# Mutating a nanobody against a DUF2262 domain-containing protein

The site on the DUF2262 domain-containing protein of Apibacter adventoris posed a mixed chemical problem. Hydrophobic side chains from a helix and a strand lay beside charged groups and a polar loop, so a binder had to cover nonpolar surface without stranding hydrogen-bonding partners. All structures and binding effects described here were predicted by computation, and none was measured.

Target sequence: MNHMEFINNFQIKNNQLIGVMTIPNLYDSVEFSFNIEKKAADISDFKELINKSKDFIIQLDKNKISKITTFVSEEITDAAYEGIDYEYSKQDIYKLKNDLKIKRINFYNEDMIIFFESNKIFTEMKISCQMDYEFNIEDITVG

Starting nanobody sequence: EVQLVESGGGVVQPGGSLRLSCVASRIDISDDWMAWYRQTPGNQRDWLATIIGENSTGYADSVKGRFTVSRDNAKNTVYLQMNSLRPEDTALYYCRDIDGDYWGQGTLVTVSS

Folding the sequences together gives this model.
């Protein structure tokens, strides 16, 4: 059972474990950081958080990915047309959803920040979603 | 009794290469996180490299690109290939099984100019 290399190319920098990961239901590799509250001496200090995050990633199926990207797309589309005399449609949401790709996940003890990129529609915007380990979305930020 | 035994240390000139081995007995390390550390007198052990599973690896900035960690699970052994060695790499090198928190006795590497 050596088939999954969950994380790779990792190093400890600025009290974070950083690297790249493979998410089974995505085709692209994703950047990561693991962030702990105590001062890290080595990789073993991150093991508990890595294992917790692995459990989350295994449960991140296509349905959950779709729900997350739909919710993010709805919130961003609503914010983009706020205060404009234009009523956006489901097509506007679907176009953004299909353009969103997970770029990075920053894992913390109680939650995580998922960063998205939009290469066609919102190419210069920082899109992030704060989520707990039970798949509840806590906040969405666009900057 | 669980035992990790490092070997392959020695004296080498700057720019040289060494390959360290760590053989485990009385424990199967195939699924364990295995790591290499080094220590100079009066200092804490510094993490150098970790291997998770077959090919998931990570390195400290000071050795990335020069050192390579690998494993041979059939031999219950972990390796550290050290290239482009520098005088500051002179240290006692330790193997660690992170899952069980077992340490080897260390093997000495001296890089003399």
């Amino acid at each position: 059972m050596n088939h999954m290399e969950f994380i790779n190319n990792f190093q400890i920098k600025n009290n974070q474990l950083i690297g790249v990961m493979t998410i089974p239901n995505l085709y692209d590799s994703v950047e990561f950081s693991f962030n702990i509250e105590k001062k890290a001496a080595d990789i073993s200090d991150f093991k508990e958080l890595i294992n917790k995050s692995k459990d989350f990633i295994i449960q991140l199926d296509k349905n959950k990915i779709s729900k997350i990207t739909t919710f993010v797309s709805e919130e961003i589309t609503d914010a983009a047309y706020e205060g404009i005399d234009y009523e956006y449609s489901k097509q506007d949401i679907y176009k953004l959803k299909n353009d969103l790709k997970i770029k990075r996940i920053n894992f913390y003890n109680e939650d995580m920040i998922i960063f998205f990129e939009s290469n066609k529609i919102f190419t210069e915007m920082k899109i992030s979603c704060q989520m707990d380990y039970e798949f509840n979305i806590e906040d969405i930020t666009v900057g | 009794e669980v035992q990790l035994v490092e070997s392959g240390g020695g004296v080498v000139q700057p720019g040289g290469s060494l390959r360290l081995s760590c053989v485990a007995s009385r424990i199967d390390i195939s699924d364990d996180w295995m790591a290499w550390y080094r220590q100079t007198p009066g200092n804490q052990r510094d993490w150098l490299a970790t291997i998770i599973g077959e090919n998931s690896t990570g390195y400290a900035d000071s050795v990335k690109g020069r050192f390579t960690v690998s494993r041979d699970n059939a031999k219950n052994t972990v390796y550290l290939q050290m290239n482009s060695l520098r005088p500051e790499d002179t240290a006692l090198y330790y193997c660690r099984d992170i899952d069980g928190d077992y340490w080897g006795q260390g093997t000495l590497v001296t890089v003399s100019s």

Numbering runs sequentially along each chain, without an antibody scheme. Mutations always refer to the binder, and each candidate was built on and compared with the baseline, the best design up to that point.

In the starting model, the binder's CDR2 followed the target's E5 to F10 segment, largely through backbone hydrogen bonds. W33 in CDR1 lay against the target's helical I43, K47 and I50. Framework residues Y37 and W47 met the target's D42, and CDR3 formed salt bridges to the target's D42 and K47.

## I52Y

According to the prediction, the I52Y variant bound the target about as well as the baseline. In CDR2, isoleucine had rested against the target's I7 and F10, whereas tyrosine reached its H3 and hydrogen-bonded to its K54. The binder's W33 took up the I7 and F10 contacts but left the target's K47. Gains and losses may have cancelled, and the mutation was not kept.

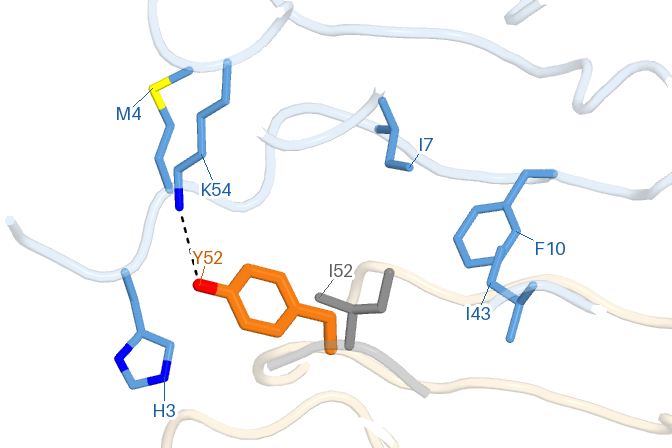
I52Y near the target's H3, I7, F10 and K54, with the old side chain gray, the new one orange and target residues blue. Only one of the repeated predictions is pictured each time, with dashes for its possible hydrogen bonds; the description keeps to bonds found in a majority of the models.

## I98L

In this binder, I98L boosted predicted binding. The CDR3 isoleucine had touched the target's S44, while leucine lay against its I43, which the binder's T50 no longer contacted. Branching farther from the backbone probably let leucine reach a hydrophobic partner better suited to it than serine. This candidate became the baseline.

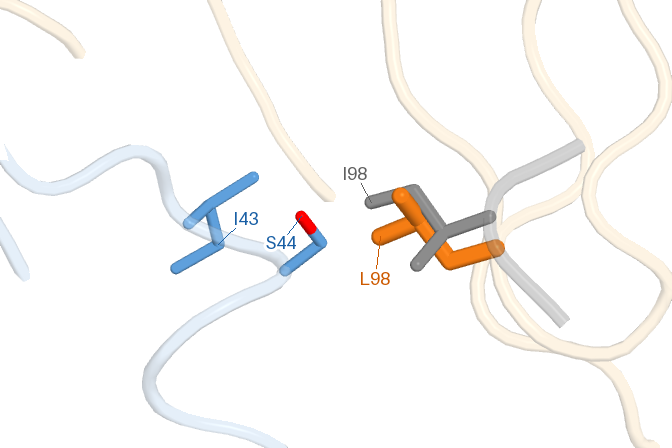
I98L beside the target's I43 and S44.

## N55D/T57I

With N55D/T57I, the modelled binder appeared to bind much less tightly, and the pair was dropped. In CDR2, position 55 lost its backbone hydrogen bond to the target's E5 and position 57 lost its bond to F10, although links to N8 and N9 survived. The binder's E54 and S56 also let go of E5. Repulsion between the new aspartate and that glutamate was plausible, but neither mutation was tested alone.

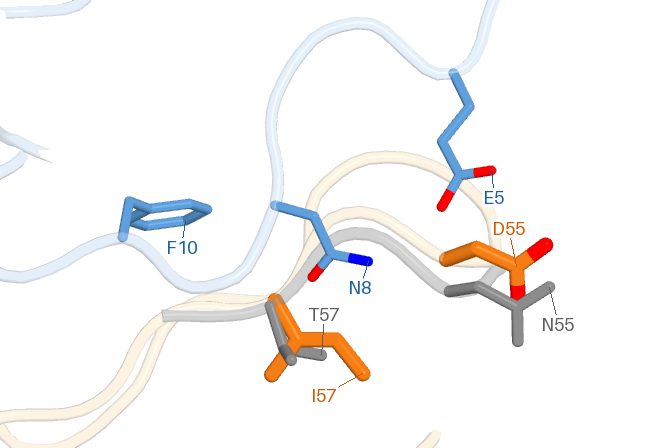
N55D and T57I with the target's E5, N8 and F10.

## D99A

Under D99A, the computed affinity moved downward. The CDR3 aspartate had formed a salt bridge with the target's K47, which the short, uncharged alanine only grazed. Loss of the charge pair was the likely cause, and D99 was retained.

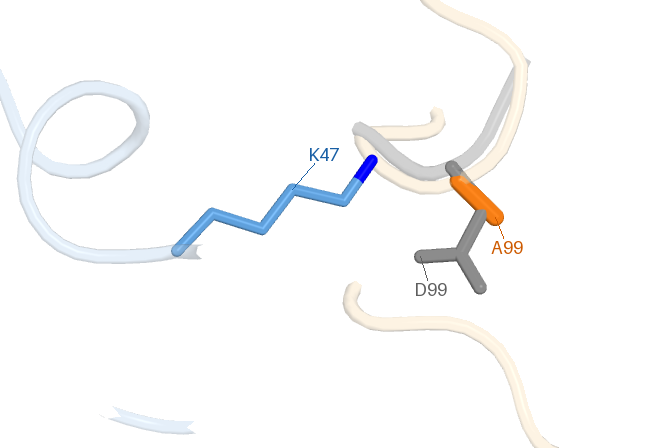
D99A opposite the target's K47.

## D31F/D99N

The D31F/D99N variant was predicted to bind worse than the baseline and was discarded. Phenylalanine in CDR1 settled against the target's H3, which aspartate had only brushed. Asparagine at 99 kept roughly the shape of aspartate but lost the salt bridge to the target's K47. The parallel with D99A pointed to the missing charge, though the effect of D31F remained unresolved.

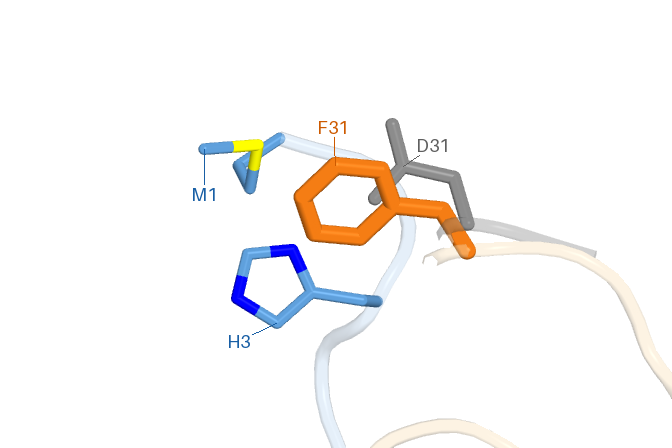
D31F near the target's M1 and H3.

## G58S

G58S sharply reduced predicted binding in this binder and was not adopted. The CDR2 glycine had made only slight contact with the target's F10, yet serine left no reliable model of the complex. Position 58 lay between the binder's T57 and Y59, both bonded to the target's backbone, so a side chain may have crowded that pairing or disfavored the geometry it required.

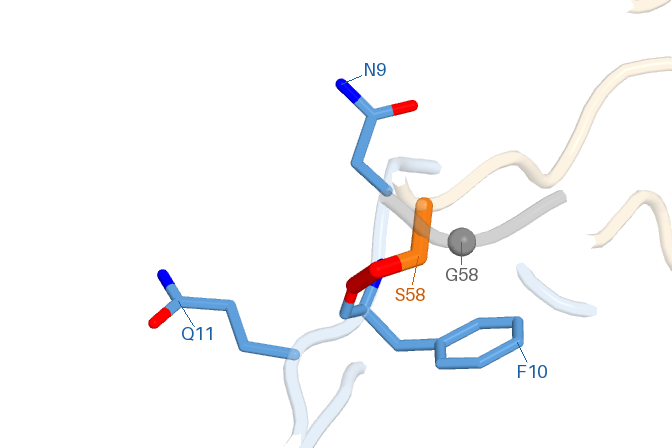
G58S alongside the target's N9, F10 and Q11.

## G58S/L98H

With G58S/L98H, the binder was expected to bind far less tightly, and the baseline stood. Histidine put a polar ring where leucine had met the target's I43, but the complex was too uncertain for new contacts to be assigned. Because G58S alone had done the same, this candidate revealed little about histidine.

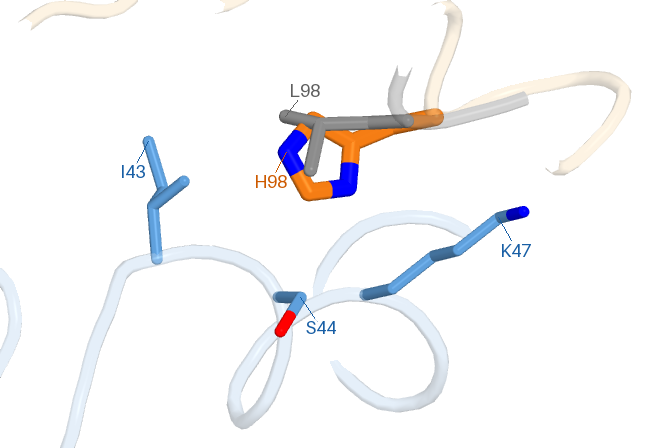
L98H near the target's I43, S44 and K47.

## E54D

Under E54D, the predicted affinity fell steeply, and no dependable binding arrangement emerged. The CDR2 glutamate had made a backbone hydrogen bond to the target's E5. Aspartate preserved the charge and was just one methylene shorter, so the contacts did not explain an effect this large. The binder kept E54.

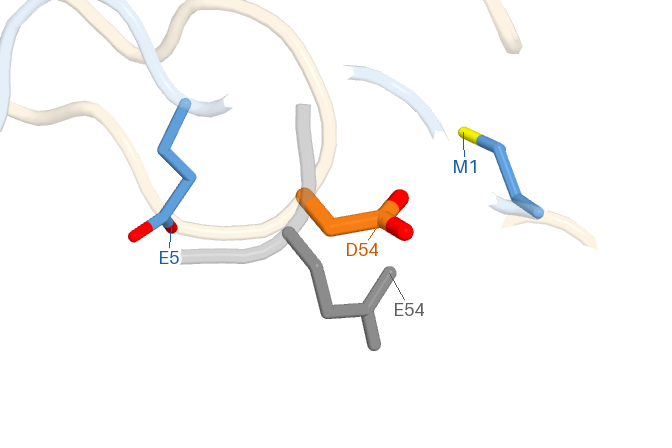
E54D with the target's M1 and E5.

## I52Y/S56L

According to the prediction, the I52Y/S56L variant bound worse than the baseline. The CDR2 serine had touched the target's E5 and hydrogen-bonded to the backbone of its I7. Leucine instead met the target's F6, F10 and I43, while tyrosine traded I7 and F10 for F6, I50 and K54.

The binder shifted, gaining a salt bridge from its D31 to the target's K54 but losing Y37's hold on the target's D42. Since I52Y alone had been neutral, the leucine or the combination probably displaced it. Neither mutation was kept.

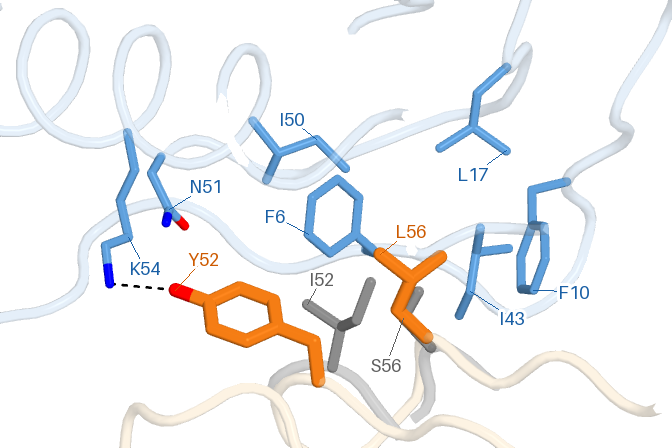
I52Y/S56L with the target's F6, F10, I43, I50 and K54, the old binder superimposed on the new pose.

## Y59F

In this binder, Y59F left predicted binding essentially unaltered. Both residues made the same backbone-to-backbone hydrogen bond from CDR2 to the target's F10, suggesting that the tyrosine hydroxyl contributed little. The binder's W47 lost contact with the target's Q11 at no evident cost. Y59 stayed in the baseline.

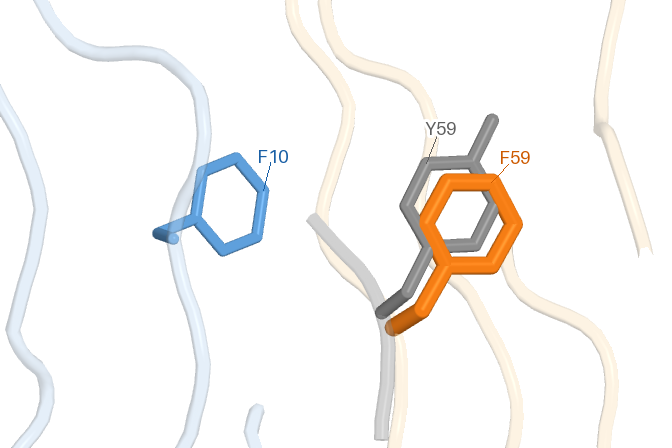
Y59F next to the target's F10.

## G58H

With G58H, the binder appeared far weaker in the prediction, and the mutation was rejected. Replacing the glycine beside the target's F10 again left no credible complex. That a large ring and a small serine fared alike suggested that this position tolerated little beyond glycine.

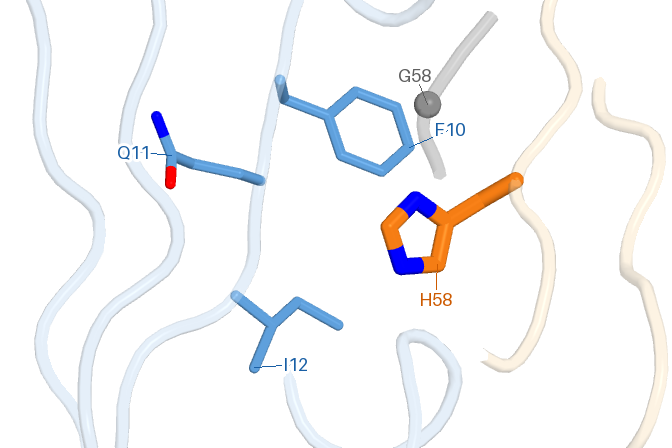
G58H facing the target's F10, Q11 and I12.

## N55F/D99G

Under N55F/D99G, the modelled affinity declined, and the pair was set aside. Phenylalanine leaned against the target's E5 but lacked the backbone hydrogen bonds that position 55 had made to E5 and N8. Glycine at 99 gave up the salt bridge to the target's K47. Either loss could have mattered, although every candidate lacking D99 had been predicted to bind worse.

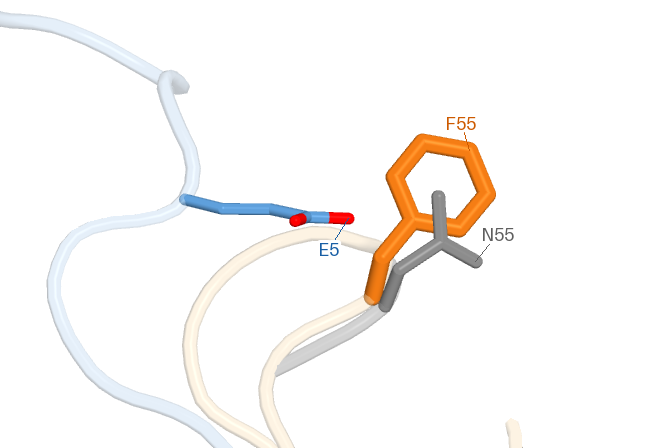
N55F beside the target's E5.

## T50S/G58D

The prediction had the T50S/G58D variant binding far worse than the baseline, which therefore remained. Both original CDR2 residues had bordered the target's F10, threonine closely and glycine lightly, and the variant could not be placed with confidence. The other replacements of G58 made aspartate the likelier cause, though T50S was not isolated.

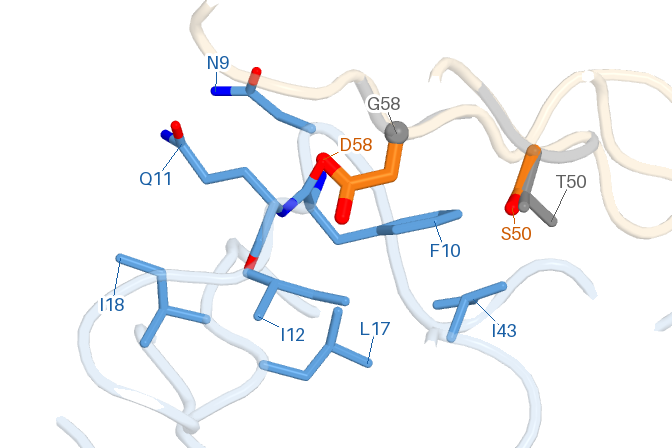
T50S/G58D, with the variant overlaid on the earlier pose near the target's N9, F10, Q11, I12 and I43.

## W33F/S56G

W33F/S56G boosted the computed binding of this binder and became the baseline. In CDR1, the smaller phenylalanine kept tryptophan's contact with the target's I50 but not with its K47. Glycine gave up serine's hydrogen bond to the target's I7 and only skimmed E5, I7, N8 and F10, while the binder's L98 added a contact with the target's S44. Less bulk may have allowed closer seating, but the contacts gave no clear explanation, and neither mutation could be credited alone.

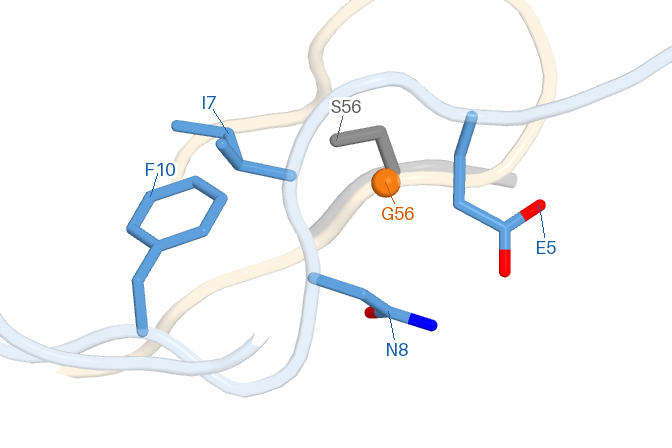
S56G along the target's E5, I7, N8 and F10.

## T50A/I52V

With T50A/I52V, the binder was predicted to bind more tightly, and both CDR2 mutations were carried forward. Alanine kept threonine's contact with the target's F10 but not I43, and valine kept isoleucine's contact with I7 but not F10. The binder's F33 gained contacts with both F10 and I43. The smaller side chains may together have made room for its ring to enter this hydrophobic patch.

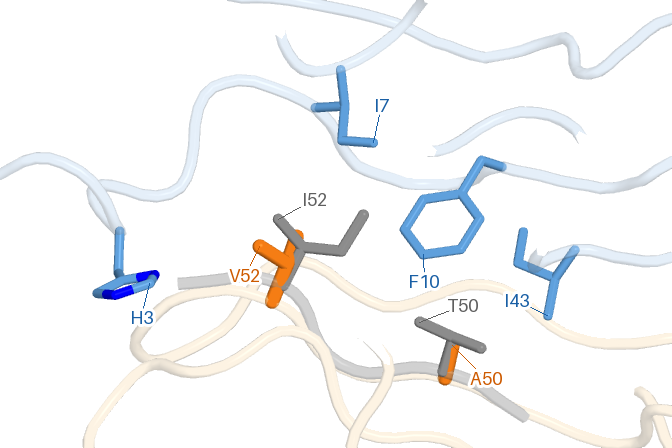
T50A and I52V with the target's H3, I7, F10 and I43.

## W33F/T50A/I52V/S56G/I98L

The best design overall combined these five mutations. It was predicted to bind far better than the starting nanobody, and its interface was modelled with confidence.

Final sequence: EVQLVESGGGVVQPGGSLRLSCVASRIDISDDFMAWYRQTPGNQRDWLAAIVGENGTGYADSVKGRFTVSRDNAKNTVYLQMNSLRPEDTALYYCRDLDGDYWGQGTLVTVSS

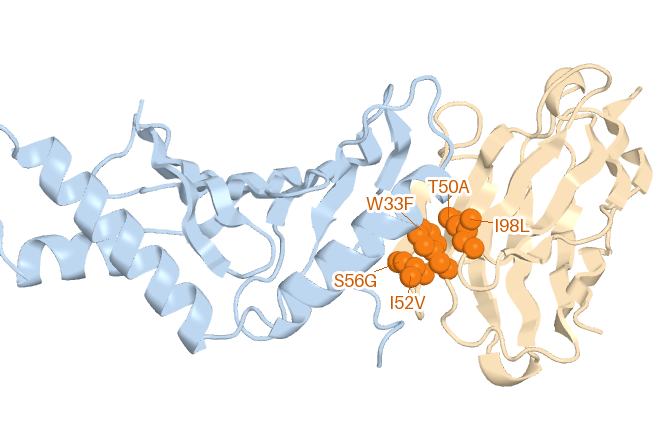
The final complex, with the target pale blue, the binder pale orange and the side chains that differ from the start as orange spheres.

## What the target asked of a binder

The predictions favored compact nonpolar side chains over the target's I7, F10, I43 and I50. On the binder, that meant phenylalanine at 33, alanine at 50, valine at 52 and leucine at 98, with W47 covering the target's I12 and I43. Only the leucine was supported by a single mutation.

They also favored a CDR2 that followed the target's E5 to F10 segment through backbone hydrogen bonds from N55, T57 and Y59. Glycine suited 56 and 58, and either tyrosine or phenylalanine served at 59. Aspartate was preferred at 99 near the target's K47, although the final model showed a backbone hydrogen bond there in place of the salt bridge. The binder's Y37 and R96, never mutated, supplied a hydrogen bond and an opposite charge for the target's D42.

The predictions argued most strongly against a side chain at binder position 58, shortening E54 to aspartate, and the N55D/T57I pair. They also disfavored removing the charge at 99 and adding bulk at 52 and 56 together.